# Shaping a minibinder against a Bosea sigma factor

The binder covers a mostly helical surface of an ECF-subfamily RNA polymerase sigma-70 factor from Bosea, where a leucine-rich patch is bordered by arginines and glutamates.

Target: MFGSVSDLEIEAQIPALRRFARSLARNPDDADELVQDTLLQALSRWRQLRRPESVRAWLFQILFNFHRTRGRGRQRDLARFTDEDGADHPDPSGDPAQGLHLGDALSALARLPQDQRVALELVAMEDMTYEEVAKVTEVPIGTVMSRLSRARERLRTELEGGNVTRLRRLK

Starting binder: MKPFSEMTLEEIVSEGIRRIGAANAADDLERAEKVTRDAARAIRRKAKAEGVSPDDYLLALKVFADVPIHDFDQREARRRAQ

Co-folded model of the target and the binder:
């Protein structure tokens, strides 16, 4: 009896797995299915495997592999199912004025290529190292760094473009 | 200055990013980190109280805290120190 990734360690990752699944899936049912399949595979394998260096990265890799295998006909962005529970109501202000509005930030994120958005999310939300992101997404670390760099530049350009437009109304 | 606890979720994200940007522009890393922690804490508390997920709010805050909106230009001009 060794290689004891405990059920508790796997259960502790469920909120993070749901969050990641929701960012990949088209709708809540598909996200729940990804998590469920991930847990079933993880539980069936952990008794036969040595303890991974990172349980979270290992679980995320399993989930991401299921996503890739079943998602070939699907090309969904973050404009996903989030918050049909009404947490995301239109802001009545309508004024594109000062500072960054949440809607603008989320729209910019949704326009990113999925591979760039995934890399950003794993680093920002899951506190993953670049090596962990490379393991989860099964690409070289240099590819992870390039994805992050391009994502940040694109977000900056889109937001500065909006700001420049406001500042240059004189034309 | 209005504390995050008195703001809506959307206001916390907007104001958090703005304050972090100001701290980064002043090269005040400790303040940028503190603002990030305070905003994230406020987001989690208010989302829990409202029965909504904090995830989109946290994502926006944390991603845009790392995106320098200002010129990230030439490492060497930026490195000024050398």
């Amino acid at each position: 009896m060794f290689g004891s990734v405990s059920d508790l360690e796997i259960e502790a990752q469920i909120p993070a797995l749901r969050r990641f699944a929701r960012s990949l899936a088209r709708n809540p049912d598909d996200a729940d299915e990804l998590v469920q399949d991930t847990l079933l595979q993880a539980l069936s394998r952990w008794r036969q495997l040595r303890r991974p260096e990172s349980v979270r990265a290992w679980l995320f890799q399993i989930l991401f592999n299921f996503h890739r295998t079943r998602g070939r006909g699907r090309q969904r962005d973050l404009a996903r199912f989030t918050d049909e529970d009404g947490a995301d109501h239109p802001d009545p202000s309508g004024d594109p004025a000062q500072g960054l509005h949440l809607g603008d930030a989320l729209s910019a994120l949704a326009r990113l290529p999925q591979d760039q958005r995934v890399a950003l999310e794993l680093v920002a939300m899951e506190d993953m190292t670049y090596e962990e992101v490379a393991k989860v997404t099964e690409v070289p670390i240099g590819t992870v760094m390039s994805r992050l760099s391009r994502a940040r530049e694109r977000l900056r350009t889109e937001l500065e473009g909006g700001n420049v437009t406001r500042l240059r109304r004189l034309k | 200055m209005k504390p995050f606890s008195e703001m809506t979720l959307e206001e916390i994200v907007s104001e958090g990013i703005r304050r972090i940007g100001a701290a980064n522009a002043a090269d005040d890393l400790e303040r940028a980190e503190k603002v990030t922690r305070d905003a994230a804490r406020a987001i989690r508390r208010k989302a829990k109280a409202e029965g909504v997920s904090p995830d989109d709010y946290l994502l926006a805050l944390k991603v845009f805290a790392d995106v320098p909106i200002h010129d990230f230009d030439q490492r060497e001009a930026r490195r000024r120190a050398q």

Helix 3 of the 82-residue binder lies across this patch, while helix 1 meets the loop around target L100. Residues numbered 100 or above, along with R19 and R22, are the target's; all others named here are the binder's.

Every structure and outcome comes from computer modelling, with nothing measured in the laboratory. Each design is compared with the reference, the best design so far, which is initially the starting binder.

## Helix 1 and the body of helix 3

The first design, I17->D/D55->L/K62->L, scores far below the reference. The model cannot place it reliably, so its contacts are unknown. It removes the salt bridge from D55 to target R19, changes the side chain resting on A124, and puts a charge beside greasy L100; any of these could contribute.

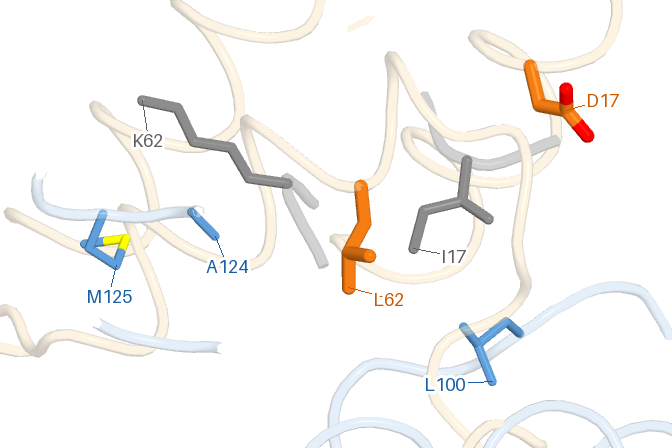
K62->L and I17->D laid onto the earlier pose near L100, A124 and M125, with old side chains gray, new ones orange and target residues blue. Here and below, any dashes link polar atoms that lie close in one sampled model; a bond that most other predictions lack is treated as absent in the text.

S14->P/I17->A/D66->A also ranks far lower. S14 hydrogen-bonds to the L100 backbone in the reference, whereas proline cannot donate that bond and tends to distort helices. The alanines remove groups that graze L100 and R152, and no dependable complex emerges.

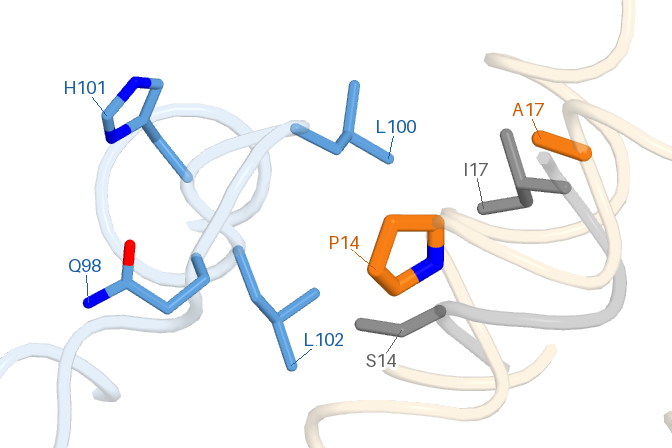
S14->P and I17->A near target L100, H101 and L102.

With S14->R/D56->L, the modelled interface deteriorates sharply. The pose is again uncertain. Arginine may be too long for serine's place against the target loop, but D56, which lies against L106, changes too.

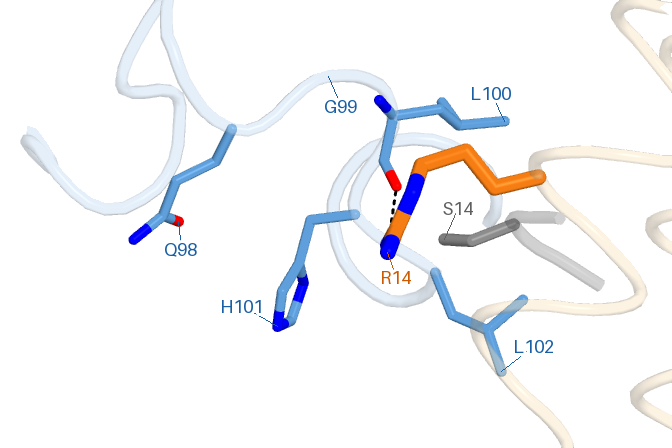
S14->R beside the target stretch from Q98 to L102.

F64->I/H70->Q scores level with the reference and is not kept. F64 reaches L100, A105, L109, L155 and L159, while isoleucine, in a shifted pose, retains only L159. Q70 loses histidine's faint touch on E160. The contacts do not explain why so much packing can go at no apparent cost.

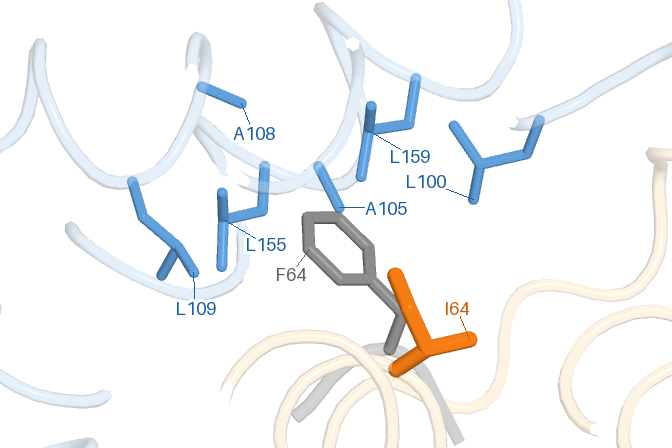
F64->I among target L100, A105, L109, L155 and L159.

D55->E/L59->W underperforms badly in silico. E55 still touches target R19 but forms no salt bridge. Tryptophan keeps leucine's partners L109, E121 and M125 and adds R117, yet the binder shifts, separating L58 from M125 and V67 from R156. The large ring may be levering the helix out of position.

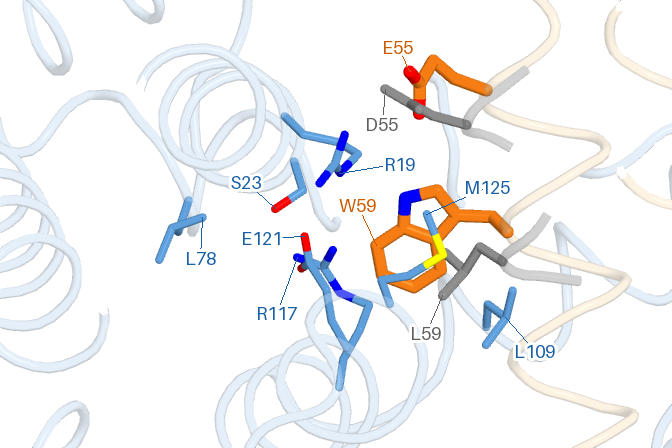
L59->W and D55->E with target R19, L109, R117, E121 and M125.

E10->Y/D56->T/L59->W likewise scores far below the reference. The original residues touch L102, L106 and the L109 patch respectively, but this design has no trustworthy pose. A second large drop with W59 casts suspicion on its bulk, although neither design isolates it.

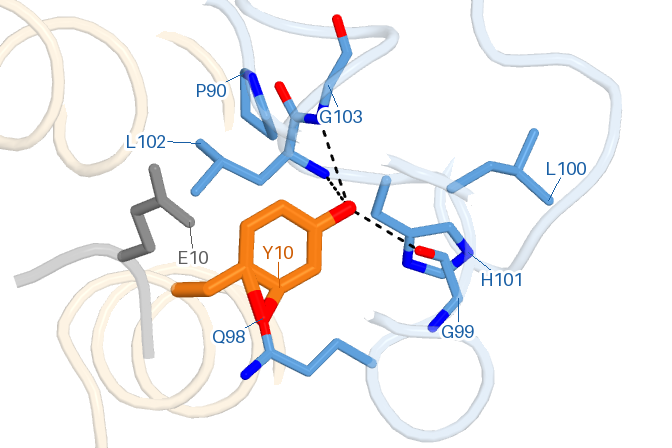
E10->Y near target L100, H101 and L102.

D56->S/A60->S/F64->L ranks lower. The binder adopts a different pose, in which S56 touches L102 as well as L106, S60 loses alanine's light contact with L106, and L64 meets only L159 and L167. Since the design with I64 held level, losing the ring alone is an unconvincing explanation.

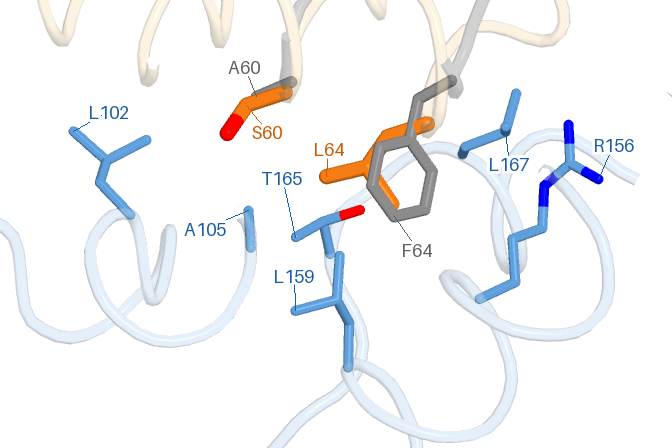
F64->L and A60->S near target L102, A105, L159 and L167, with the old binder laid onto the new pose.

For E10->Q/K62->R, the ranking is essentially unchanged. Glutamine adds hydrogen bonds to the backbone of L100 and L102, and arginine adds one to the A124 backbone plus a salt bridge with D127. Such polar bonds compete with water, which may be why they bring no gain. The starting binder remains the reference.

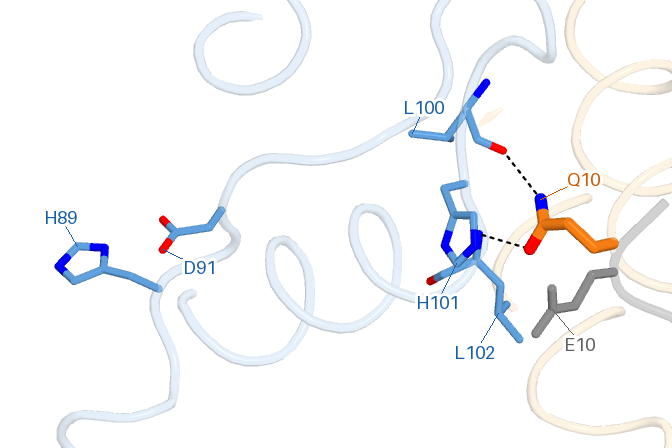
E10->Q beside target L100, H101 and L102.

The modelled interface deteriorates severely with D56->E/L59->E/H70->R. No reliable placement is found. L59 normally nestles against L109, M125 and E121, so glutamate there would plausibly bury a charge beside another acid, though the accompanying replacements may also matter.

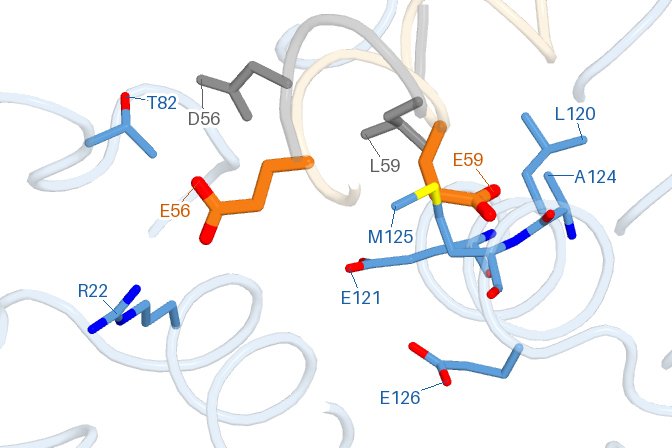
L59->E and D56->E laid onto the earlier pose near target R22, E121 and M125.

## The end of helix 3 and its neighbours

A60->G/P68->F/R75->E scores far above the reference. Where proline only brushed R156, F68 lies against L159. G60 skims L102, A105 and L106 as alanine did, and position 75 makes no lasting contact before or after. As the binder shifts, V63 gains L120, D66 gains A124 and H70 hydrogen-bonds to R152, while F64 leaves L109.

Exchanging proline for a hydrophobic ring could both relax the helix and cover L159, and glycine may let the helix settle differently. The effects cannot be separated, and all three replacements enter the new reference.

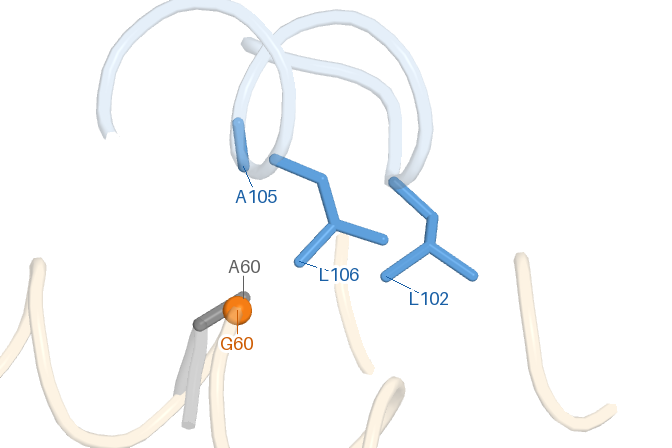
A60->G facing target L102, A105 and L106.

F68->W/R78->Y ranks alongside this reference and is set aside. Tryptophan keeps L159 and extends to V164 and T165, but the bond from H70 to R152 disappears, perhaps offsetting the extra coverage. Position 78 has no stable target partner with either side chain.

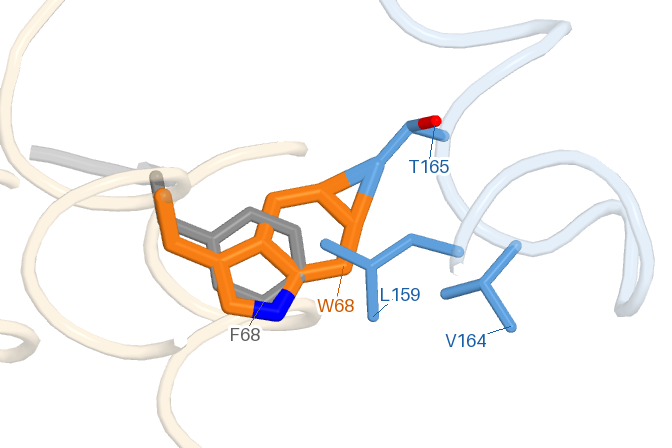
F68->W with target L159, V164 and T165.

K62->I/F68->Y/F72->D underperforms the reference in silico. I62 sits more firmly on A124 and M125 than lysine does, but Y68 loses L159, and D72 only grazes S149. V67 and H70 both release R152, and D55 switches its salt bridge from target R19 to R22. The losses around the helix end probably outweigh the added packing.

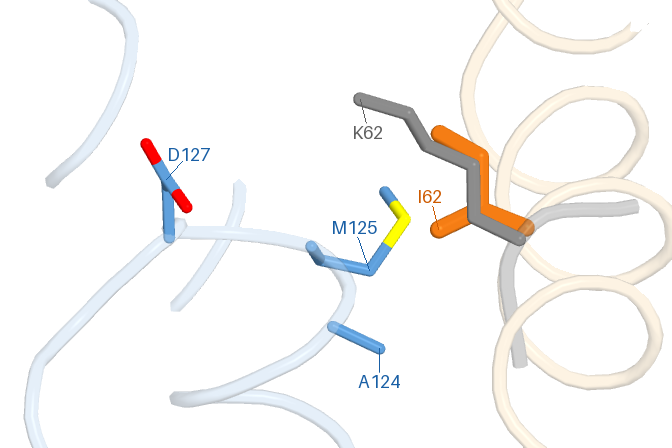
K62->I near target A124, M125 and D127.

## The L100 loop and the A124 edge

With I17->F/K62->F, the modelled interface improves. I17 touched only L100, whereas F17 spreads across L100, H101, L102 and A105. F62 turns lysine's glancing contact with A124 and M125 into steady packing. Broad nonpolar rings plausibly suit both patches, though neither replacement is tested alone.

In the adjusted pose, F68 adds R156 and E160, and the V67 backbone hydrogen-bonds to R156, while V63 leaves L120 and F64 leaves A105 and L155. This design becomes the reference.

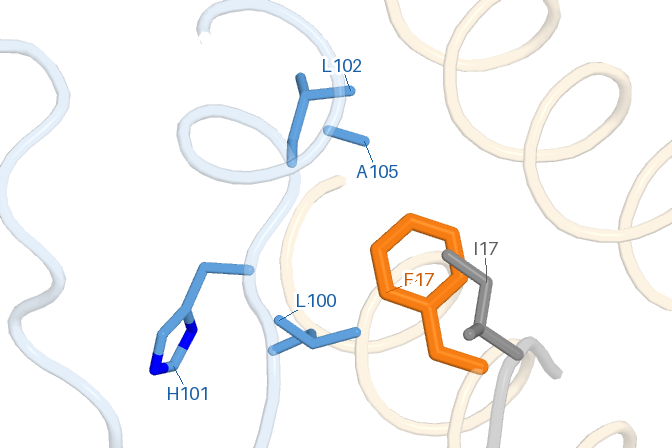
I17->F against target L100, H101, L102 and A105.

F17->L/F68->L/F72->Y scores below it. L17 merely brushes L100 and L167, L68 brushes L159 and L167, and Y72 loses the contact F72 makes with S149. Hydrogen bonds from S14 to H101 and from V67 to R156 also vanish. V63 and F64 recover earlier partners, but the leucines seem too small to substitute for the rings.

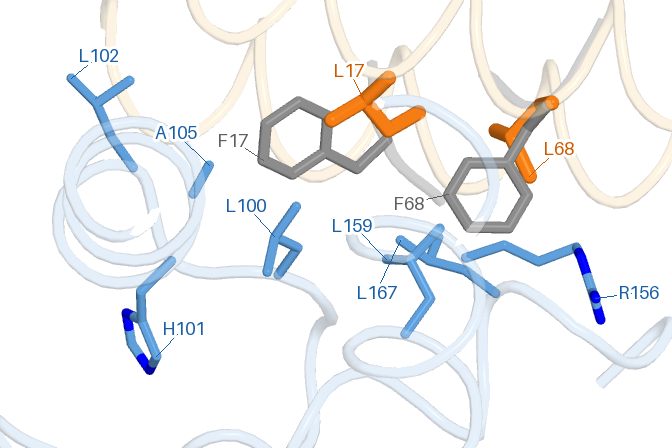
F17->L and F68->L near target L100, L102, R156 and L159.

## Along helix 3 and into helix 4

V63->G/F68->L/F72->Y ranks far lower. This time the model cannot settle on a complex. The previous design shares L68 and Y72 and still docks, which points toward G63: it removes the side chain touching L109 and may loosen the helix.

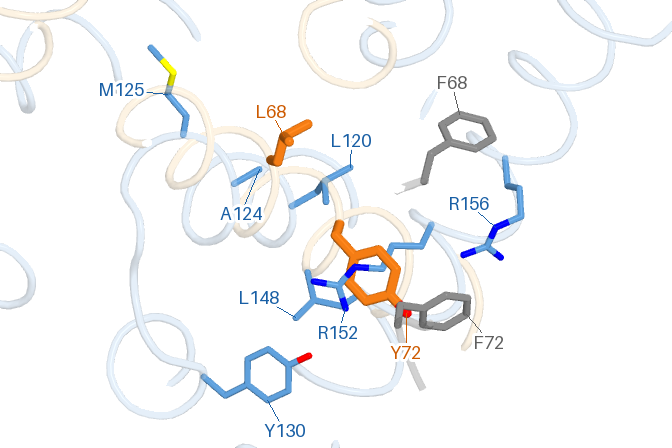
F68->L and F72->Y laid onto the earlier pose near target R152 and R156.

E10->D/F64->Y neither outperforms nor underperforms the reference in silico, and is not adopted. Y64 rests on L100 just as phenylalanine does, so its hydroxyl appears tolerated. D10 grazes L102, where E10 has no steady partner in this reference, and D71 picks up R156.

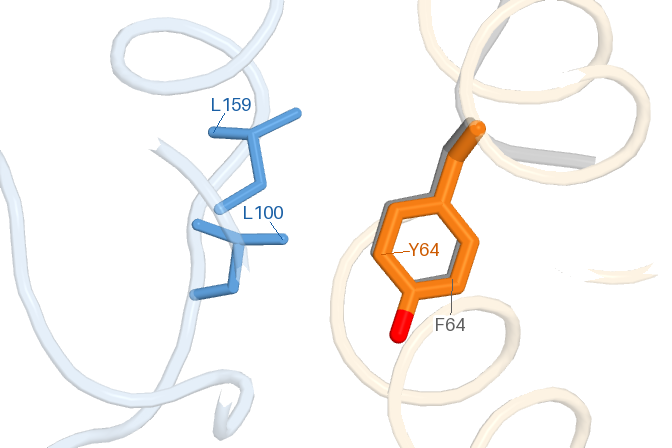
F64->Y with target L100 and L159.

Under L58->V/D66->E/D73->E, the modelled interface deteriorates greatly. V58 still touches M125, E66 keeps A124 and the R152 salt bridge while adding L120, and position 73 stays out of steady contact. Elsewhere, F68 gains L167, S14 loses its bond to H101 and V67 loses R152. These modest changes do not readily explain so large a drop.

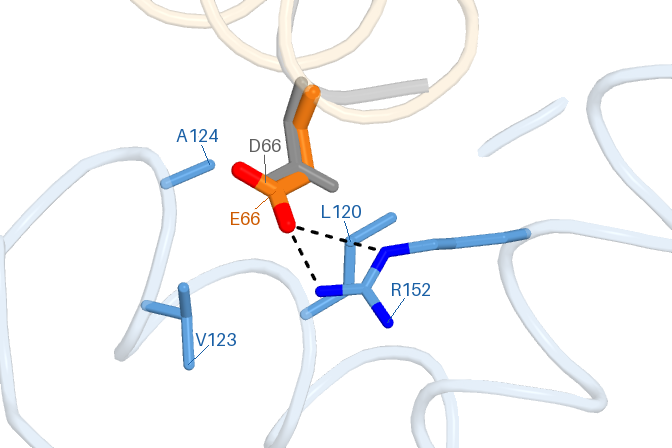
D66->E near target L120, V123, A124 and R152.

## What the target wants

The best design carries I17->F/A60->G/K62->F/P68->F/R75->E. It ranks far above the start, and its interface is predicted with confidence.

Final binder: MKPFSEMTLEEIVSEGFRRIGAANAADDLERAEKVTRDAARAIRRKAKAEGVSPDDYLLGLFVFADVFIHDFDQEEARRRAQ

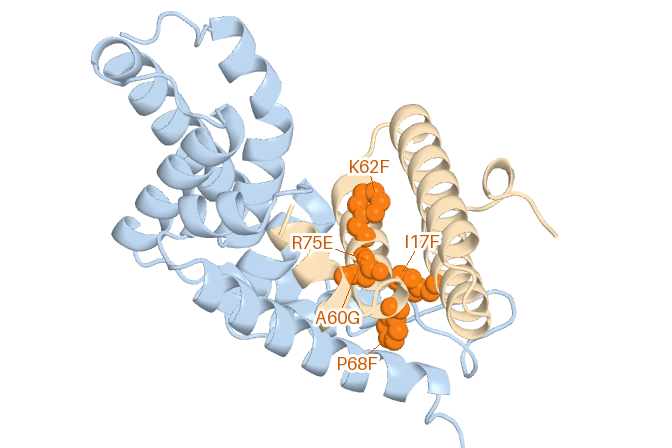
The final complex, with the target pale blue, the binder pale orange and side chains that differ from the start as orange spheres.

The predictions favor aromatic side chains at three binder positions: F17 over the L100 loop, F62 on A124 and M125, and F68 on R156, L159 and E160, where tryptophan also appears acceptable. Between them, they favor aliphatic residues: L58 on M125, L59 and V63 on L109, and V67 against R152, L155 and R156, with tiny G60 alongside.

Short polar residues complete the modelled interface. S14 bonds to L100 and H101, D55 and D56 touch target R19 and L106, and D66 pairs with R152. Positions 10 and 64 appear more forgiving.

The predictions argue against tryptophan or glutamate at 59, proline or arginine at 14, glycine at 63, and smaller side chains at 17 and 68. Each was tried only in combination, so these cautions are inferences. Across the designs, extra contacts at one position are no guarantee of a higher rank; what the model seems to reward is covering the hydrophobic patches while keeping helix 3 seated.